# Fitting a minibinder to a FeoA domain protein from Slackia

The surface that the binder covers on this FeoA domain protein from Slackia runs from a loop of prolines, serines and methionines, past a helical turn bearing a phenylalanine, to a positively charged helix. All structures and outcomes here come from computation, and none has been measured.

Target sequence: MEDTALSAGAHNASTGVSMPSMPLSFLHVNESATIVSIHADEKLHHHLENMGFVEGASVTIASQNAGNIIVQVKGASIGLDKNMARKIIVG

Starting binder, 89 residues: MSKEELERALEKRIRVFKIYLKLVYGVEVDLRAEDLYNKKSIEEQAELLYKIIREAKKEAGEDPDEEEELDKIIVKEILENAEKIAEKN

The two are predicted to dock like this:
Amino acid sequence: MEDTALSAGAHNASTGVSMPSMPLSFLHVNESATIVSIHADEKLHHHLENMGFVEGASVTIASQNAGNIIVQVKGASIGLDKNMARKIIVG
Amino acid sequence: MSKEELERALEKRIRVFKIYLKLVYGVEVDLRAEDLYNKKSIEEQAELLYKIIREAKKEAGEDPDEEEELDKIIVKEILENAEKIAEKN
Repeated sequence: MEDTALSAGAHNASTGVSMPSMPLSFLHVNESATIVSIHADEKLHHHLENMGFVEGASVTIASQNAGNIIVQVKGASIGLDKNMARKIIVG
Repeated sequence: MSKEELERALEKRIRVFKIYLKLVYGVEVDLRAEDLYNKKSIEEQAELLYKIIREAKKEAGEDPDEEEELDKIIVKEILENAEKIAEKN
């Protein structure tokens, strides 16, 4: 109960410099990760952002079949095909 | 790094890369640790893997020239993060 310094320090953000990262496709069902980067052209990038895929957002894999995935982001379930999924790097 | 540690690291890189090819393109390749061991740098290893992605895209009926920069980024991520990716898979 007296770990106030550890609890208070938990929100001191890391700089993110050496975070391990991977394509979204490597997450298992029910795993969560933080979006590190999105590598899409300008149109697709804006589309993904409108659906909640922004750097720093949390995503959770709801289902996965043959490289196509359904993720939860910002309380919505979004289907991504394999080509969209590989454009999203998480950490 | 001992020779055994290097060989294990290369095997993980290959395993993760093969998983990626199967997931994204449905393609299996015959790639072995000695194919990467002969490359003197991570950049040379990346070039080999990138060429293999281009062939996998052709087998899958995709345009190998489309999104080349993304392919290079993904190869770099696999080479740099294979151990953590292998733990998840």

The binder meets this surface mainly through helices 1 and 4. Each candidate makes one or two substitutions in the incumbent, the best binder so far.

## What comes of valine 24 to glutamine and lysine 88 to arginine?

The modelled interface improves greatly, and this candidate becomes the incumbent. In helix 1, Gln24 keeps valine's backbone hydrogen bond to target Lys82, adds one to that residue's backbone and rests against target Arg86. In helix 4, Arg88 retains the salt bridge to target Glu31, spreads its packing from target Met22 to Met19, Pro20 and His28, and hydrogen bonds to the backbone of target Phe26. Both new side chains offer more reach and hydrogen bonding, so either could be responsible.

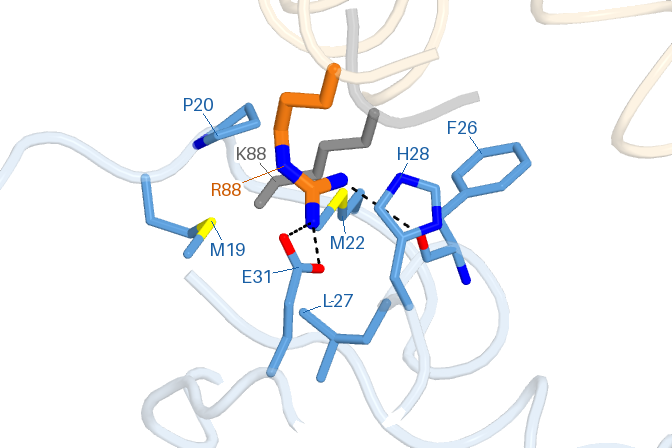
Lysine 88 (gray) to arginine (orange), with target residues in blue, including Met22, Phe26, His28 and Glu31. The close-ups each come from a single predicted structure, whose polar contacts are dashed; the discussion ignores those that don't recur across predictions.

## How does glutamate 77 to isoleucine fare?

It is predicted to be advantageous and is carried forward. Glu77, in helix 4, hydrogen bonds to target Ser21, whereas isoleucine packs against both that serine and target Ile89. A branched hydrocarbon probably suits this partly nonpolar spot better than a charge does.

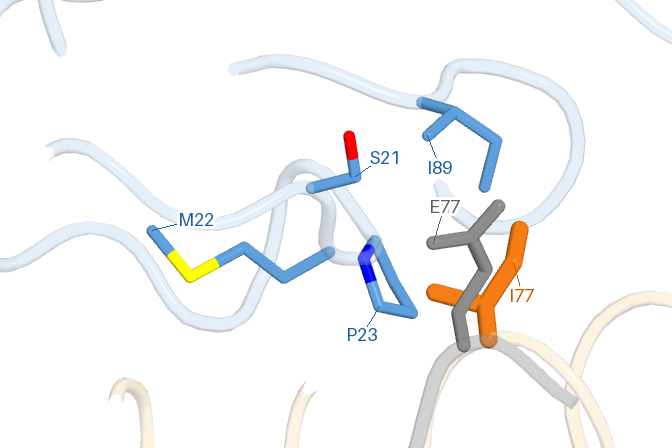
Glutamate 77 to isoleucine, near target Ser21 and Ile89.

## What about glutamate 67 to tyrosine and isoleucine 77 to tryptophan?

The modelled interface deteriorates sharply, so the incumbent stays. Binder loop residue 67 trades salt bridges with target Arg86 and Lys87 for packing and a hydrogen bond to the lysine. Trp77 hydrogen bonds to the backbone of target Ser21 but leaves target Ile89, while binder Asn81 loses its own bond to that backbone. Lost charge pairing and excess bulk are both plausible causes.

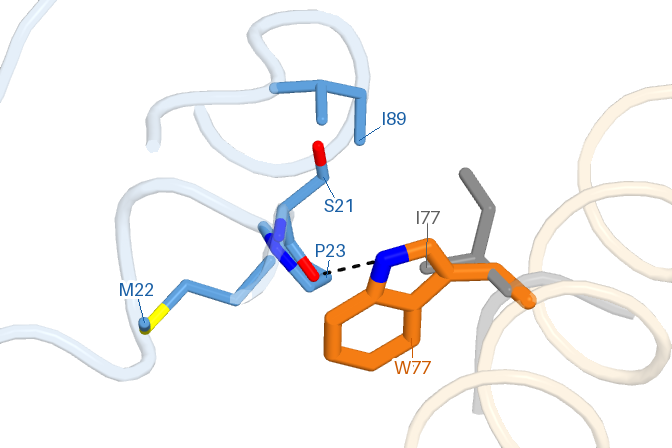
Isoleucine 77 to tryptophan, near target Ser21 and Ile89.

## What follows from valine 16 to alanine and arginine 88 to alanine?

This pair is predicted to be very damaging and is dropped. Val16, in helix 1, lies against target Phe26, which alanine only grazes. Ala88 makes a backbone hydrogen bond to target His28 but gives up the target's Met19, Pro20 and Met22 and the salt bridge to its Glu31. Either shortened side chain may leave too much surface uncovered.

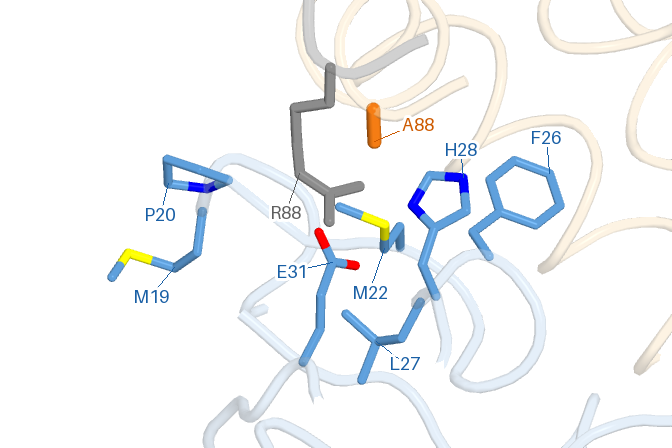
Arginine 88 to alanine, with target Met22, His28 and Glu31.

## What does glutamate 62 to phenylalanine do?

The prediction is essentially unchanged, and the substitution is not kept. Neither side chain at this binder loop position has a lasting contact with the target, so the aromatic ring apparently finds nothing to cover.

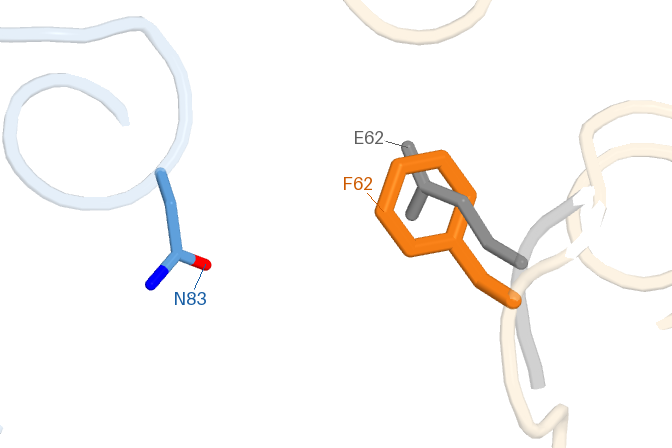
Glutamate 62 to phenylalanine, with target Asn83.

## How do leucine 70 to arginine and arginine 88 to lysine fare?

Together they are predicted to be neutral, leaving the incumbent in place. In helix 4, Arg70 stays on target His39 but exchanges target Arg86 and Lys87 for Ala40 and Asp41, hydrogen bonding to the alanine's backbone. Lys88 preserves arginine's packing and salt bridge. Target Arg86 loses its bonds to binder Tyr20 and Glu67 but gains contacts with binder Gln24 and Tyr25, so gains may offset losses.

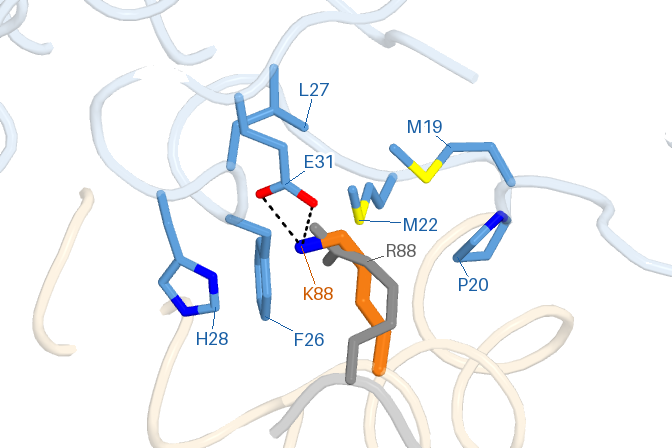
Arginine 88 to lysine, with target Pro20, Met22 and Glu31.

## What happens with isoleucine 85 to proline?

The modelled interface deteriorates severely, and isoleucine stays. Ile85 nestles among target Pro20, Met22 and Phe26, while proline holds no consistent contact and the binder shifts on the target. Proline lacks the backbone hydrogen that a helix uses for bonding, so it may disturb the end of helix 4 as well as remove packing.

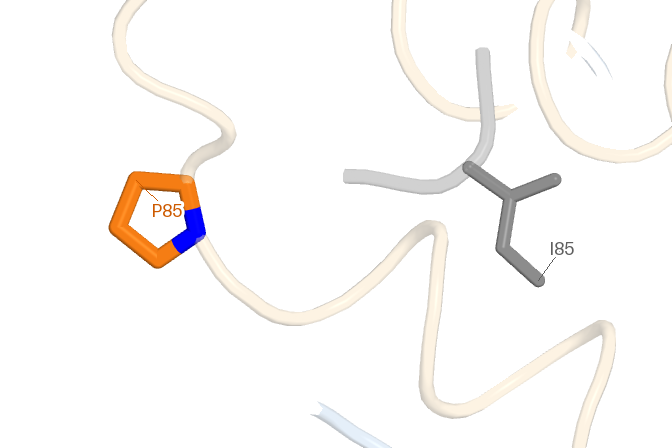
Isoleucine 85 to proline, with the old binder laid onto the new pose and no target residue close enough to draw.

## What comes of leucine 23 to methionine and isoleucine 78 to leucine?

The modelled interface improves, and both substitutions join the incumbent. In helix 1, Met23 keeps leucine's contact with target Phe26 and also reaches target Ser25. In helix 4, Leu78 meets target Pro23 and Phe26, where isoleucine has no regular partner. The new shapes seem to enclose the phenylalanine more fully, though their contributions cannot be separated.

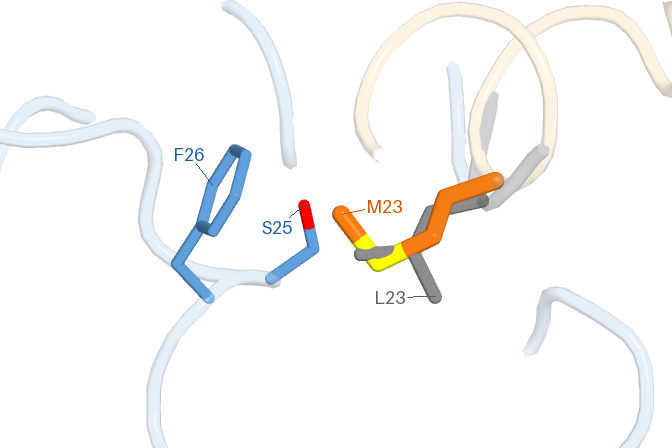
Leucine 23 to methionine, beside target Ser25 and Phe26.

## What about isoleucine 74 to aspartate and asparagine 81 to threonine?

The combination is predicted to be severely damaging and is discarded. In the incumbent's helix 4, Ile74 leans on target Arg86, and Asn81 touches target Pro20 and Ser21, hydrogen bonding to the serine's backbone. The candidate cannot be placed reliably on the target, so its contacts are unknown. Aspartate may be costly to bury, or threonine too short to make asparagine's bond.

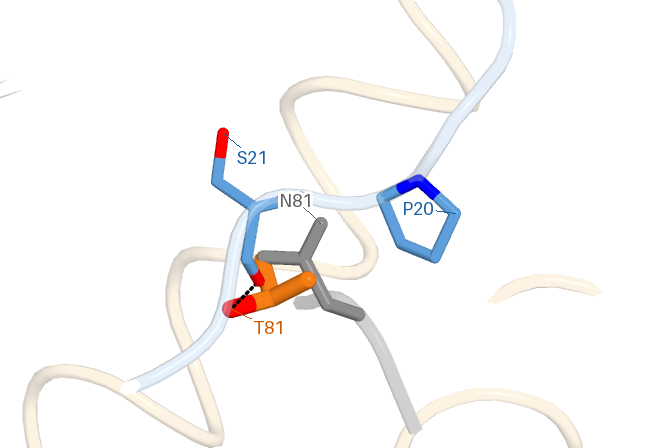
Asparagine 81 to threonine, with target Pro20 and Ser21.

## What follows from isoleucine 19 to methionine and glutamate 43 to aspartate?

They are predicted to be tolerated, without displacing the incumbent. In helix 1, methionine lies against target Phe26 as isoleucine does, suggesting that either nonpolar shape serves. Position 43, in helix 3, stays out of the interface with either acid.

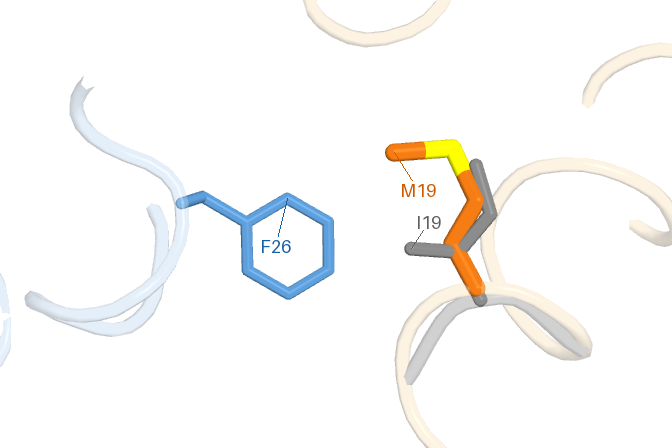
Isoleucine 19 to methionine, beside target Phe26.

## How do methionine 23 to leucine and asparagine 81 to leucine fare?

The modelled interface deteriorates greatly, and neither is kept. The binder shifts, and its residue 23 leaves target Ser25 and Phe26 for target Ala66. Leu81 loses asparagine's hold on target Pro20 and Ser21. Because earlier incumbents carry Leu23 and still cover the phenylalanine, suspicion falls on Leu81, whose side chain cannot hydrogen bond, although it is not tested alone.

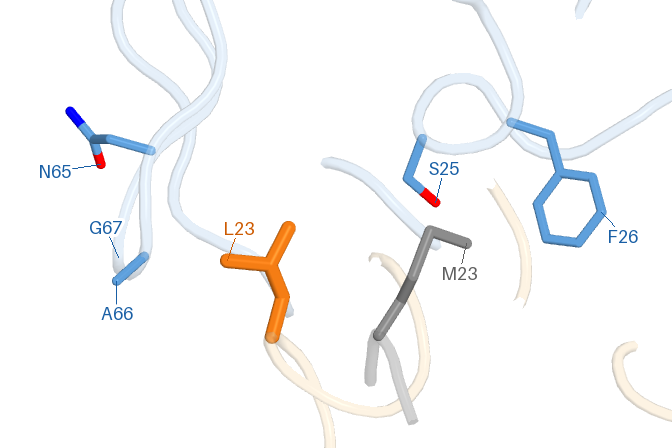
Methionine 23 to leucine, with target Ser25, Phe26 and Ala66.

## What do glutamine 24 to leucine and leucine 70 to glutamine do?

They are predicted to be damaging, so the incumbent stands. Leu24 still touches target Arg86 and bonds through its own backbone to target Lys82, but lacks glutamine's bond to the lysine's backbone. Gln70 keeps target His39 while exchanging target Arg86 and Lys87 for Ala40. Binder Tyr20 and Ile74 also lose contacts with that arginine, whose looser surroundings may explain the decline.

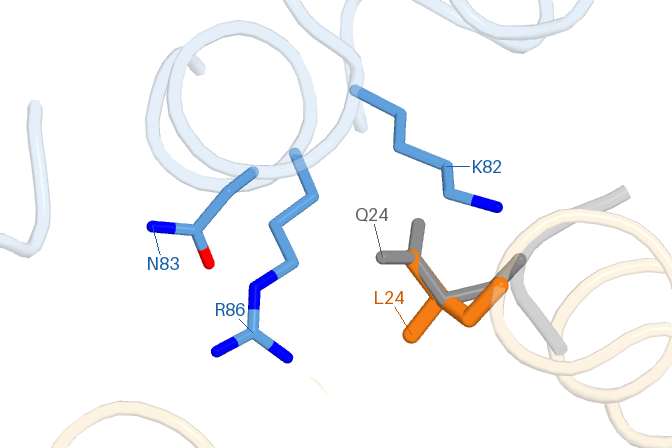
Glutamine 24 to leucine, near target Lys82, Asn83 and Arg86.

## What happens with methionine 23 to leucine and isoleucine 77 to glutamate?

With these starting residues restored, the modelled interface deteriorates and the candidate is set aside. Leu23 touches target Phe26 but no longer target Ser25. Glu77 regains its hydrogen bond to target Ser21 at the expense of packing against target Ile89. This agrees with the earlier preference for isoleucine at 77, though position 23 may contribute.

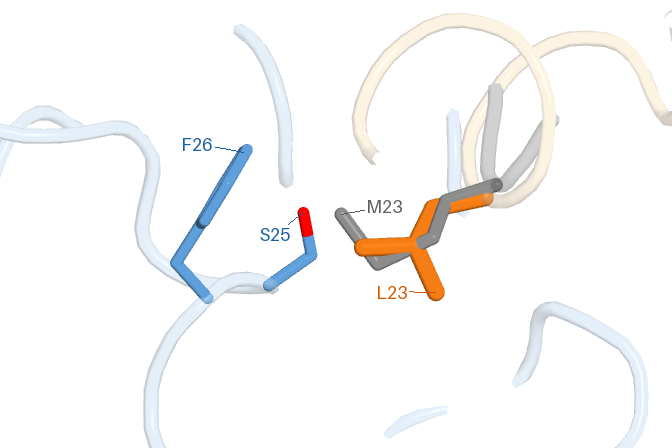
Methionine 23 to leucine, beside target Ser25 and Phe26.

## What about isoleucine 19 to methionine and arginine 54 to lysine?

The modelled interface holds level, and the incumbent remains. Methionine again takes over isoleucine's contact with target Phe26, and neither basic residue at 54, in helix 3, engages the target steadily. Binder Arg88 loses its backbone hydrogen bond to target His28 at no evident cost.

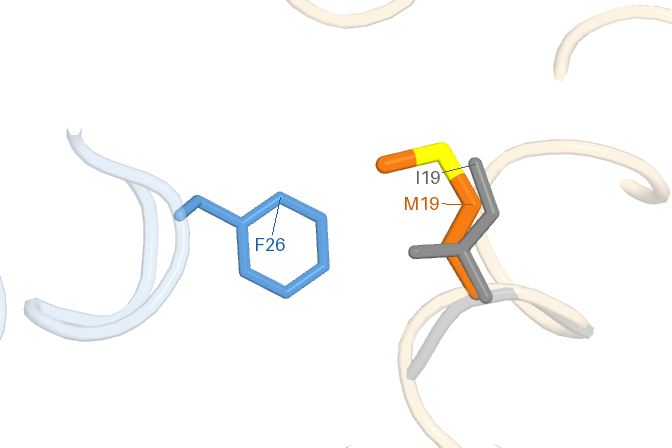
Isoleucine 19 to methionine, with target Phe26.

## What comes of lysine 3 to glutamate and isoleucine 53 to leucine?

The pair is predicted to be neutral and is not adopted. Position 3 in helix 1 and position 53 in helix 3 make no persistent target contact before or after, which probably explains why even a charge reversal matters little.

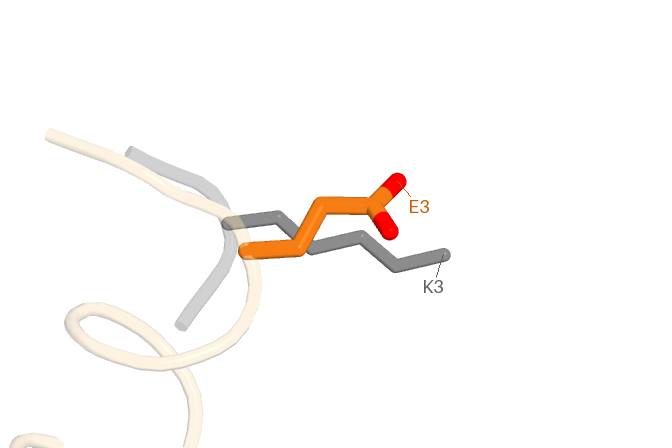
Lysine 3 to glutamate, with no target residue near enough to draw.

## How do aspartate 71 to glutamine and arginine 88 to histidine fare?

They are predicted to be highly damaging, and the incumbent is retained. In helix 4, Asp71 forms a salt bridge with target Arg86, which neutral glutamine scarcely reaches. His88 contacts target Met22 and His28 but leaves target Pro20, and a hydrogen bond replaces the salt bridge to target Glu31. Binder Gln24 also loses its bonds to target Lys82. Weaker charge pairing at either site may be responsible, despite a new salt bridge from binder Glu62 to target Arg86.

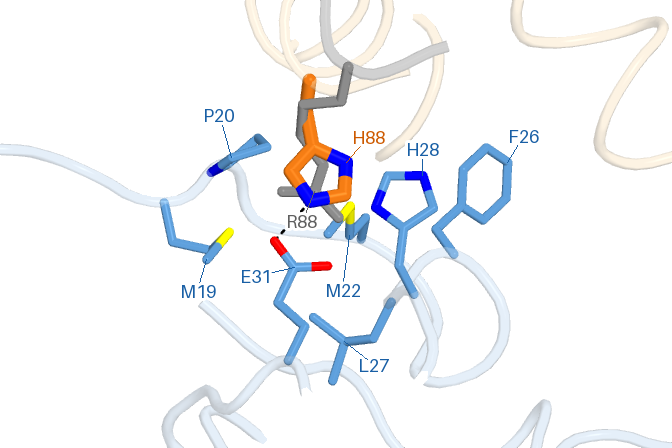
Arginine 88 to histidine, with target Met22, His28 and Glu31.

## What follows from isoleucine 19 to methionine and lysine 84 to alanine?

These are predicted to be tolerated, with no gain to carry forward. Methionine preserves the contact with target Phe26. In helix 4, Ala84 still touches target Pro20, suggesting that lysine's length and charge add little there.

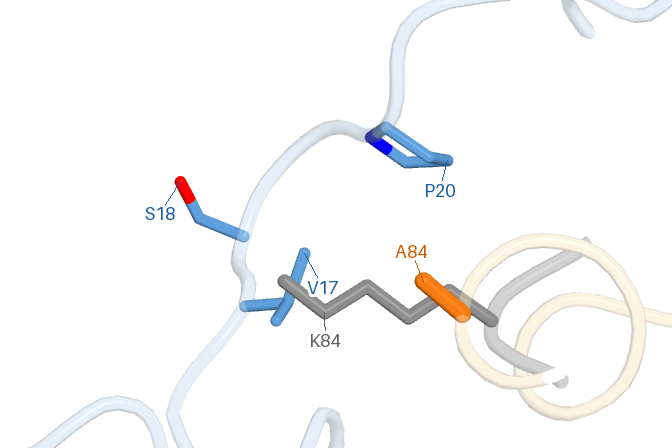
Lysine 84 to alanine, near target Val17, Ser18 and Pro20.

## Which design comes out best?

The last incumbent, predicted to be far better than the start, has a confidently modelled interface. It carries leucine 23 to methionine, valine 24 to glutamine, glutamate 77 to isoleucine, isoleucine 78 to leucine and lysine 88 to arginine.

Final binder: MSKEELERALEKRIRVFKIYLKMQYGVEVDLRAEDLYNKKSIEEQAELLYKIIREAKKEAGEDPDEEEELDKIIVKILLENAEKIAERN

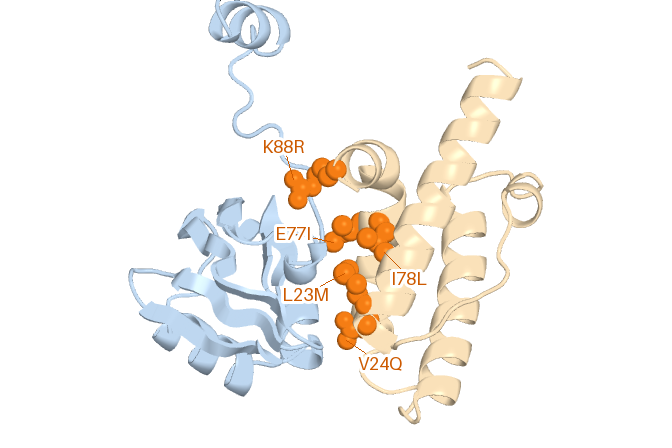
The final complex, with the target pale blue, the binder pale orange and side chains that differ from the start as orange spheres.

## What does this target want from a binder?

The predictions favor a nonpolar enclosure for target Phe26, built from binder Val16, Ile19, Tyr20, Met23, Leu78 and Ile85, with methionine also accepted at 19. Along the target's loop they favor isoleucine at 77, which also reaches target Ile89, and asparagine at 81 to bond with the backbone of target Ser21. Position 88 suits a long, positive side chain that lies across target Met22 and pairs with target Glu31.

On the target's charged helix, they favor glutamine at 24 for hydrogen bonding to target Lys82, with acids at 67 and 71 and nonpolar packing from 70 and 74 around target Arg86.

They argue against proline at 85 and glutamate at 77. From paired substitutions, and so with less certain blame, they also discourage tryptophan at 77, aspartate at 74, threonine or leucine at 81, alanine at 16, alanine or histidine at 88, and removal of the charge at 67 or 71.